# Minibinder variants against the S23 ribosomal protein

The target is the S23 ribosomal protein from Bacteroidota.

Target sequence: MSKQLEERFSTYAIDVRDFCRALKWDVINIQYIRQVIRSSGSIGANYIEASDDLGKLDEKMKIKISRREAKETVYWLGLVLTYDNLDLTDKQTKLIDEGNQIRKILSAILNKLN

Starting binder sequence: MPEPTPDDQLTAADLAQEVIRRYGGESVSDMADRLIAALREEGIADKFSREELEEAIEHFRRLQ

Predicted structure:
């Protein structure tokens, strides 16, 4: 398990939180904000739990869950409304790209654990 | 209109989805009437315009 990846996943959750703080918190967005805050935080949480040395099957399960949360985070980011704010739309795109890179990293880890 | 808090926004979003779940065969206008009545029971209906609530209902209904 990598301390650098733990930091990257923590940074990602913080970046998602900061992006959400800048969104319009209306009736529509509040649902997506709630979901994406939970899912983005869960990426790192499950990754950290995978390092608890509870066996290889448990490690694989936690990494699979972390990858699922990254996929879910990308989904919720695609649903938030930026209302044509160019800076927020750019940040949304960059956060989706990072979420997809995280999915690729976690898939590579899983392949090595097979 | 008084400004809704984040908790008010969450309440309204949750009630909108409940109204859609229970009354999704009705028009958006009729569902908005039900949502406004539910928000009135929560004491926060005056924090939302009908237009805003109809937009939320239309948006969430498309996702079903």
């Amino acid at each position: 398990m990598s301390k650098q990846l733990e930091e990257r996943f923590s940074t990602y959750a913080i970046d998602v939180r900061d992006f959400c703080r800048a969104l319009k918190w209306d009736v529509i967005n509040i649902q997506y904000i709630r979901q994406v805050i939970r899912s983005s935080g869960s990426i790192g949480a499950n990754y950290i739990e995978a390092s608890d040395d509870l066996g290889k099957l448990d490690e694989k399960m936690k990494i699979k869950i972390s990858r699922r949360e990254a996929k879910e985070t990308v989904y919720w980011l695609g649903l938030v409304l930026t209302y044509d704010n160019l800076d927020l739309t750019d940040k949304q795109t960059k956060l989706i790209d990072e979420g997809n890179q995280i999915r690729k990293i976690l898939s590579a880890i899983l392949n090595k654990l097979n | 209109m008084p400004e809704p808090t984040p908790d008010d926004q969450l309440t309204a979003a949750d009630l909108a989805q409940e109204v859609i779940r229970r009354y999704g065969g009705e028009s958006v206008s009729d569902m908005a009437d039900r949502l406004i009545a539910a928000l009135r029971e929560e004491g926060i209906a005056d924090k939302f315009s009908r237009e805003e609530l109809e937009e939320a209902i239309e948006h969430f209904r498309r996702l079903q």

All structures and binding changes here are computed from predicted interfaces, not measured.

## Helix 1 at the target's Val27 loop

For the A13N variant, the predicted strength of binding grows. The binder's Ala13 only grazes the target's Val27, Ile30 and Gln31, whereas Asn13 hydrogen-bonds to the Val27 backbone and packs against Ile30. Loops often leave backbone groups free to pair with a side-chain amide, which probably explains the gain. Elsewhere, the binder's His59 picks up the target's Leu81, while its Phe60 stops packing on Val27 and its Leu63 on Tyr32. A13N becomes the running best.

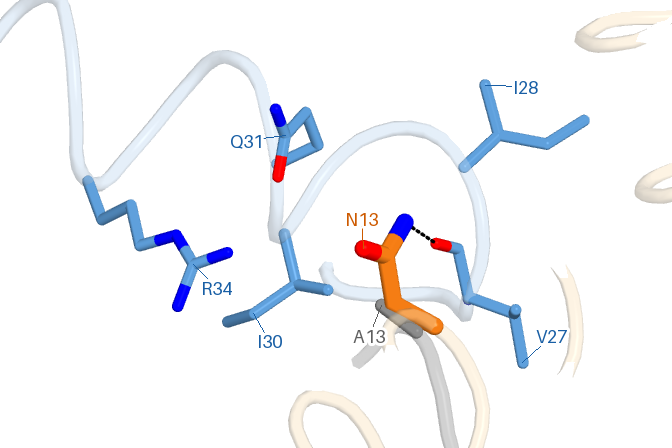
A13N beside the target's Val27, Ile30 and Gln31, with the old side chain gray, the new one orange and target residues blue. The close-ups each come from a single predicted structure, whose polar contacts are dashed; the text goes by what most predictions agree on, which may be fewer bonds.

## The end of helix 3 and the loop before it

The L63K variant is predicted to bind the target far less tightly than the running best. The binder's Leu63 just brushes the target's Tyr32, and with lysine there, no reliable pose emerges. So light a contact does not explain so large a loss. Leu63 stays.

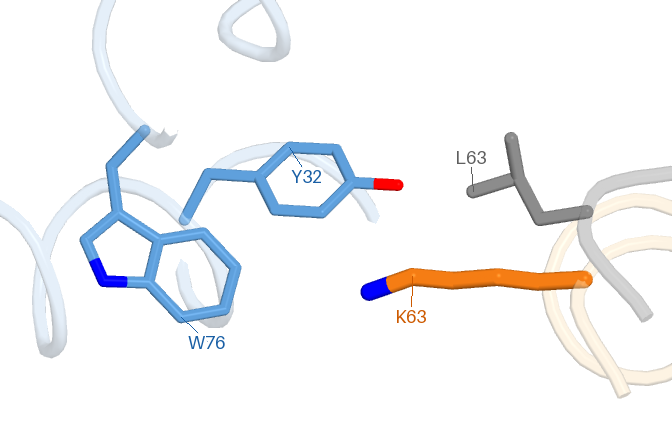
L63K with the target's Tyr32 and Trp76.

With F48R, the binder is expected to bind the target less readily. Phe48, in a binder loop, rests against the target's Val27. Arg48 makes no lasting contact, and the binder docks differently. A charged side chain is likely a poor replacement for an aromatic ring beside valine, and Phe48 is retained.

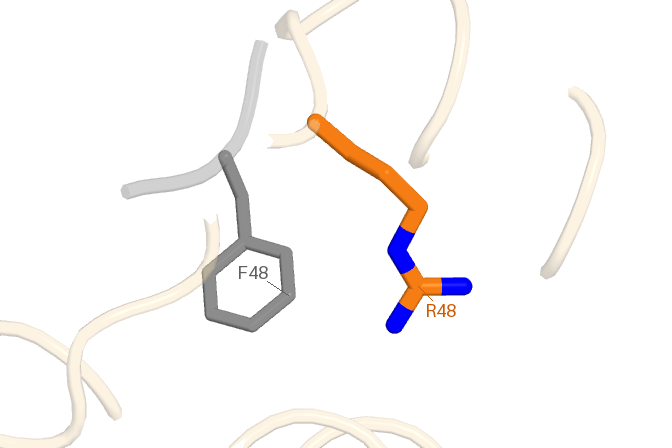
F48R, with the old binder laid onto the new pose and no target residue near enough to draw.

## Helix 1 along target residues 25 to 34

The Q9L variant's predicted affinity rises above the running best. The binder's Gln9 hydrogen-bonds to the backbone of the target's Trp25 and Val27 and packs against Asp26 and Ile30. Leu9 gives up those bonds but packs against all four residues. Covering this largely nonpolar patch appears to be worth more than the hydrogen bonds. Q9L joins A13N in the running best.

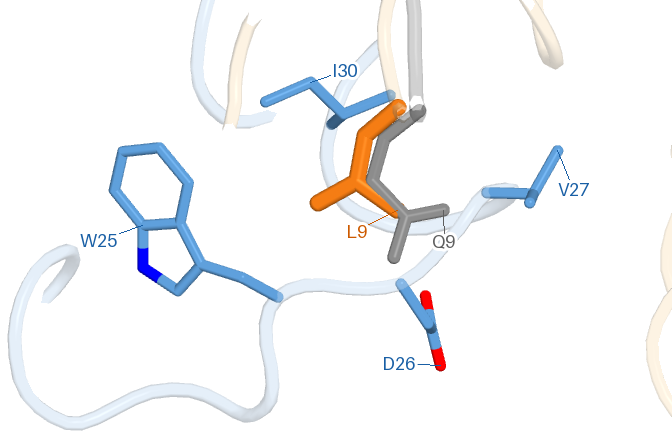
Q9L with the target's Trp25, Asp26, Val27 and Ile30.

With L9I+L10Y+D14Q, binding is expected to decrease sharply relative to the running best. Beforehand, the binder's Leu9 covers its patch, Leu10 lies against the target's Ile30 and Arg34, and Asp14 forms a salt bridge with Arg34. The variant reshapes both leucines, removes the charge and yields no dependable pose. Any of the three substitutions could be responsible, and none is kept.

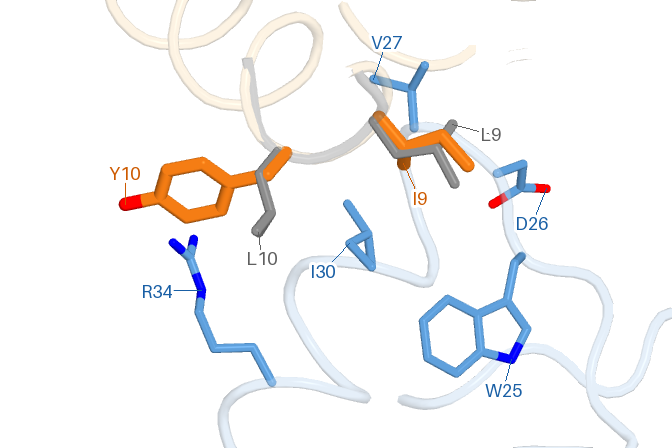
L9I and L10Y, laid onto the earlier design's pose, with the target's Trp25, Asp26, Val27, Ile30 and Arg34.

Judged against the running best, the P6L+L9Y+F60L variant's modelled hold on the target is much looser. The binder's Leu6 adds the target's Ile30 to the Trp25 contact that proline makes, but Tyr9 loses Trp25. Leu60 gives up phenylalanine's packing on Ile28 and Gln31 and only skims Tyr32. The Asp14 salt bridge and His59's packing on Tyr32 also disappear. Losses on both binder helices plausibly outweigh the added contact, and the set is dropped.

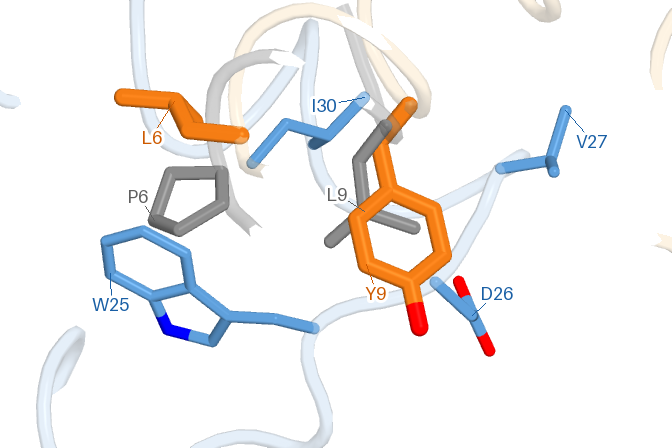
L9Y and P6L with the target's Trp25, Asp26, Val27 and Ile30.

## Helix 2

For the E41R variant, the predicted strength of binding holds about steady. Neither glutamate nor arginine at binder position 41 keeps contact with the target, consistent with the charge reversal having little effect. Glu41 stays.

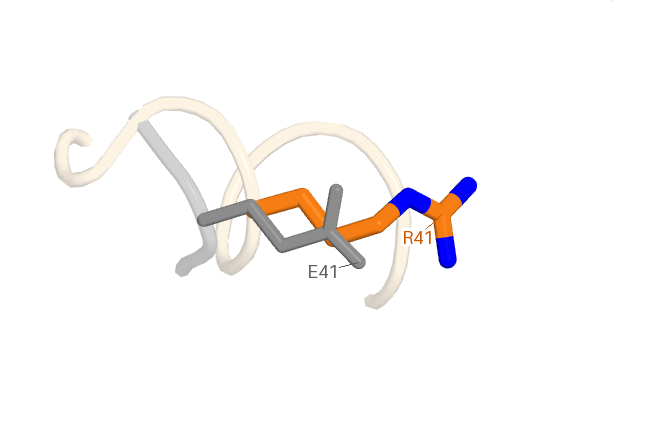
E41R, with no target residue near enough to draw.

## Helices 1 and 3 around the target's Val27

The L9S+A12F+E52Y variant is predicted to bind far less tightly than the running best. The binder's Leu9 and Ala12 both pack against the target's Val27, and Glu52 grazes it. After the substitutions, the model finds no convincing pose. Serine may cover too little of the patch, or the new rings may crowd Val27, but these effects cannot be separated. The running best is unchanged.

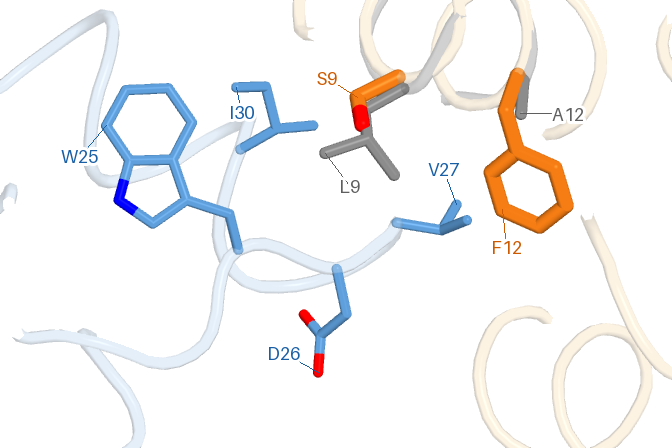
L9S and A12F, laid onto the earlier design's pose, with the target's Trp25, Asp26, Val27 and Ile30.

## The loop after helix 1

With G24P, the binder is expected to bind much as before. Neither glycine nor proline at binder position 24 engages the target. Elsewhere, the binder's Gln17 gains a hydrogen bond to the target's Gln31, while Asp14 loses its salt bridge to Arg34. These shifts may offset each other, or both may matter little. Gly24 stays.

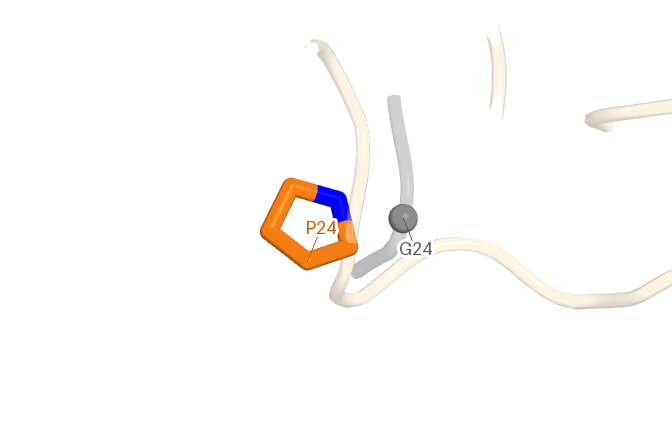
G24P, with no target residue near enough to draw.

## Helices 3 and 1 on the target's loop and adjoining helix

The E52D variant's predicted affinity stays about level with the running best. The binder's Glu52 hardly reaches the target's Val27, and the shorter aspartate makes no steady contact, so there is apparently little to lose. Glu52 stays.

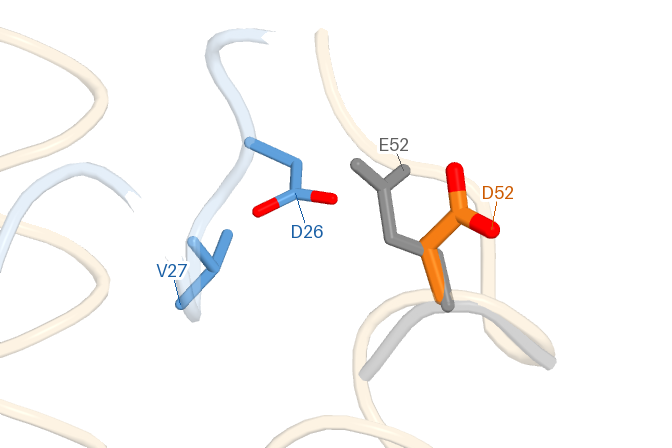
E52D with the target's Asp26 and Val27.

With P6L+E55F+A56P, binding is expected to decrease relative to the running best. Yet each new binder residue touches more of the target. Leu6 adds Ile30 to Trp25, Pro56 adds Ile28 to Val27, and Phe55 packs against Ile28, Leu81 and Tyr83, where glutamate only brushes Ile28. The contacts therefore do not explain the decline. Proline lacks a backbone NH and could strain helix 3, though its effect is not isolated. None of the three is kept.

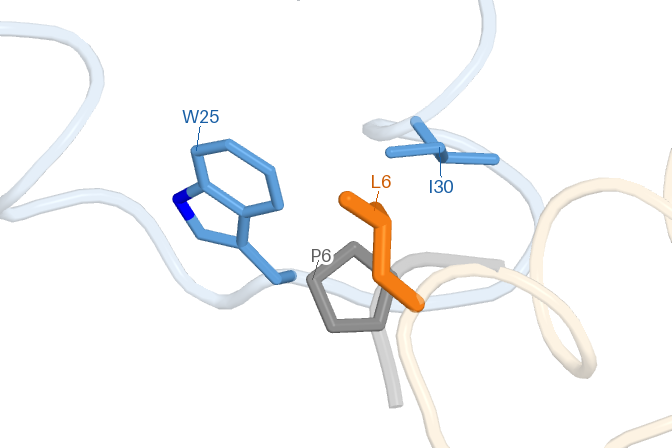
P6L with the target's Trp25 and Ile30.

Against the running best, the L10I+A12E+N13S variant's predicted hold is far looser. The binder's Ile10 keeps leucine's contacts with the target's Ile30 and Arg34. Glu12 still packs on Val27 but brings a charge to that nonpolar side chain. Ser13 trades asparagine's Val27 backbone bond and Ile30 packing for contact with Gln31 and a hydrogen bond to Arg34. The lost backbone bond and the new charge are both plausible causes, and the set is dropped.

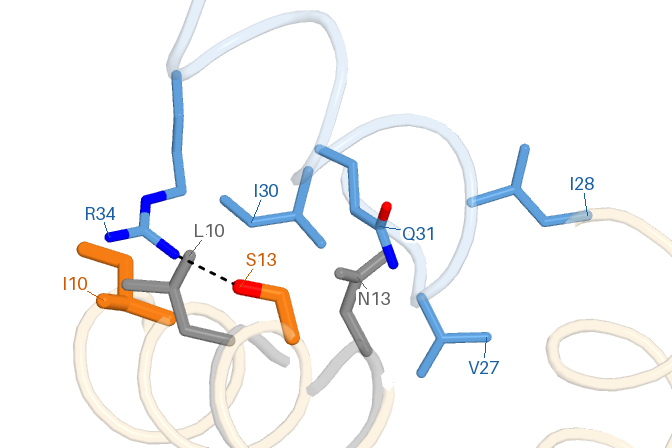
N13S and L10I with the target's Val27, Ile28, Ile30, Gln31 and Arg34.

For the E52V variant, the computed strength of binding is essentially unchanged. Like glutamate, the binder's Val52 only skims the target's Val27. Together with E52D, this suggests that position 52 is too peripheral for these side chains to matter. Glu52 is again retained.

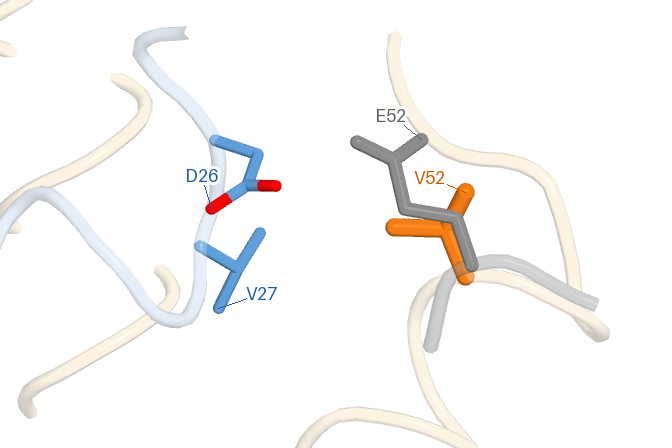
E52V with the target's Asp26 and Val27.

The I20V+M31Q+E55Y variant is predicted to bind more tightly than the running best. Binder positions 20 and 31 have no steady target contact before or after. Tyr55 packs against the target's Ile28 and Tyr83, a nonpolar surface that should suit a ring better than a carboxylate, and the binder's Ala56 now reaches Ile28. Meanwhile, the binder's Pro6 stops packing on Trp25 and its His59 on Tyr32, and the Asp14 salt bridge to Arg34 is lost.

Tyr55 is the most direct explanation, but it is not tested alone, and the earlier variant containing Phe55 fares worse. All three substitutions enter the running best.

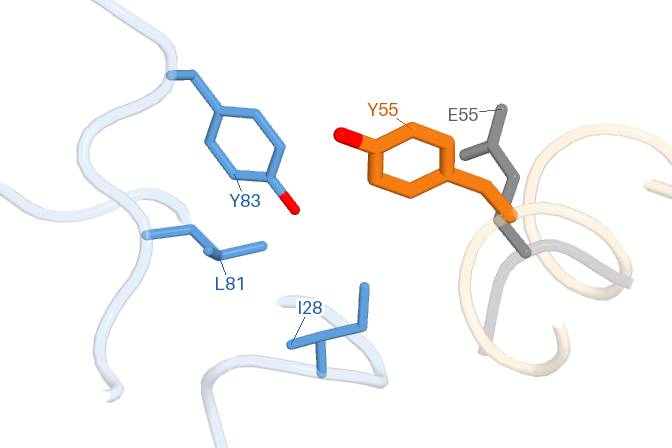
E55Y with the target's Ile28, Leu81 and Tyr83.

With L9N+L10N+A56M, the binder is expected to bind much less readily. Beforehand, its Leu9 covers the target's Trp25 patch, Leu10 packs on Ile30, Gln31 and Arg34, and Ala56 sits against Val27 and Ile28. The variant docks differently: Asn9 packs against the target's Ala22 and Leu23 and hydrogen-bonds to their backbone, Asn10 grazes Arg21 and Ala22, and Met56 lands on Trp25. Polar replacements for the leucines, extra bulk at position 56, or both may disfavor the original fit. The set is dropped.

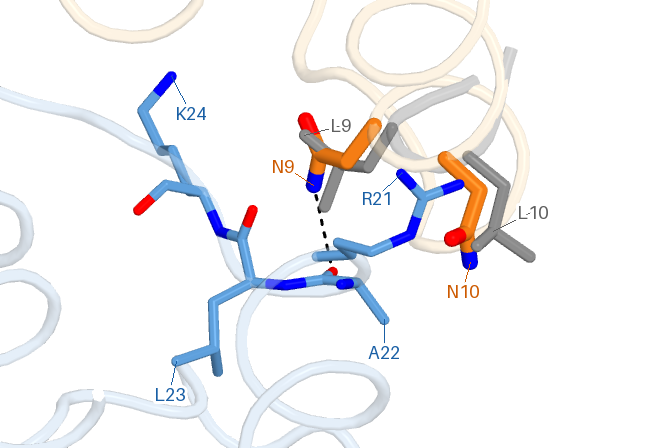
L9N and L10N, with the old binder laid onto the new pose, beside the target's Arg21, Ala22, Leu23 and Lys24.

## Helix 3 at the target's Tyr32

The H59L variant's predicted affinity sinks far below the running best. The binder's His59 packs against the target's Ile28 and Leu81 and hydrogen-bonds to Tyr32. Leu59 keeps only Ile28, and the binder's Asn13 also stops packing on Ile30. Hydrophobicity alone seems insufficient here, since leucine cannot hydrogen-bond through its side chain. His59 stays.

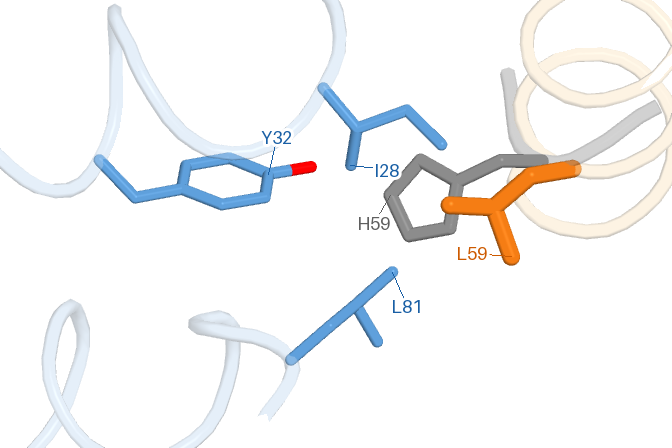
H59L with the target's Ile28, Tyr32 and Leu81.

With H59D, binding is expected to decrease relative to the running best, though less steeply than with leucine. The binder's Asp59 likewise retains Ile28 but loses Leu81 and the Tyr32 bond, so polarity alone does not suffice either. Histidine probably suits the site because its ring both packs and places a polar atom within reach of Tyr32. His59 is retained.

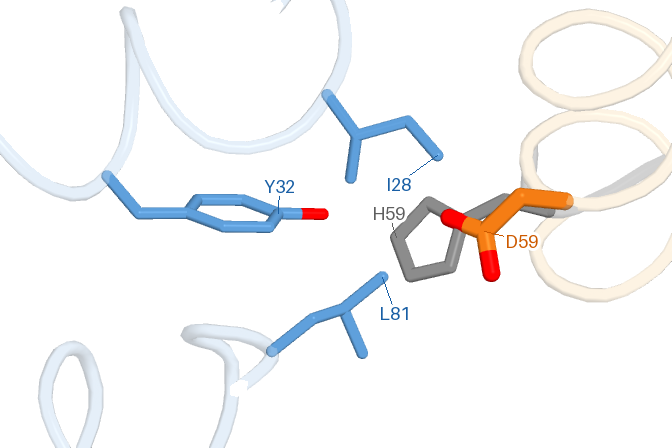
H59D with the target's Ile28, Tyr32 and Leu81.

## The interface as a whole

The best design overall carries Q9L+A13N+I20V+M31Q+E55Y. It is predicted to bind far more tightly than the starting design, and its interface is modelled with confidence.

Final binder sequence: MPEPTPDDLLTANDLAQEVVRRYGGESVSDQADRLIAALREEGIADKFSREELEYAIEHFRRLQ

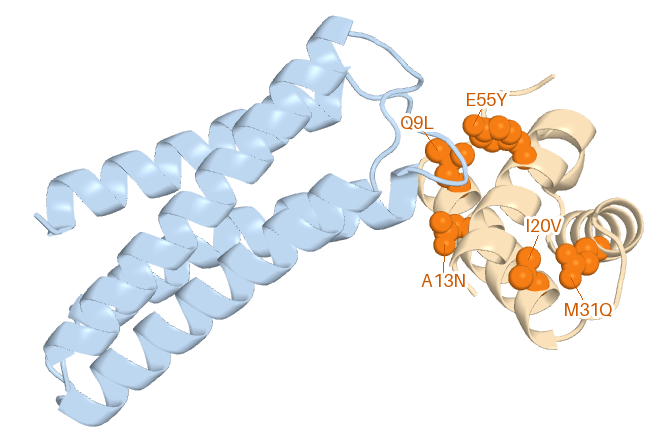
The final complex, with the target pale blue, the binder pale orange and side chains that differ from the start as orange spheres.

The predictions favor nonpolar cover over the target's Trp25, Val27, Ile28 and Ile30, supported by well-placed hydrogen bonds. On the binder, the clearest preferences are leucine at position 9 for packing, asparagine at 13 for the Val27 backbone, phenylalanine at 48 against Val27, and histidine at 59 for Ile28, Leu81 and Tyr32.

Combined variants give weaker support for leucine at binder position 10, small alanines at 12 and 56, and tyrosine at 55 against the target's Ile28 and Tyr83. The substitutions tried at binder positions 24, 41 and 52 make little difference, and the salt bridge to the target's Arg34 appears dispensable.

The predictions disfavor arginine at binder position 48, lysine at 63, and leucine or aspartate at 59. More tentatively, they argue against polar replacements for the two leucines and against bulk, charge or proline in place of the alanines beside the target's Val27.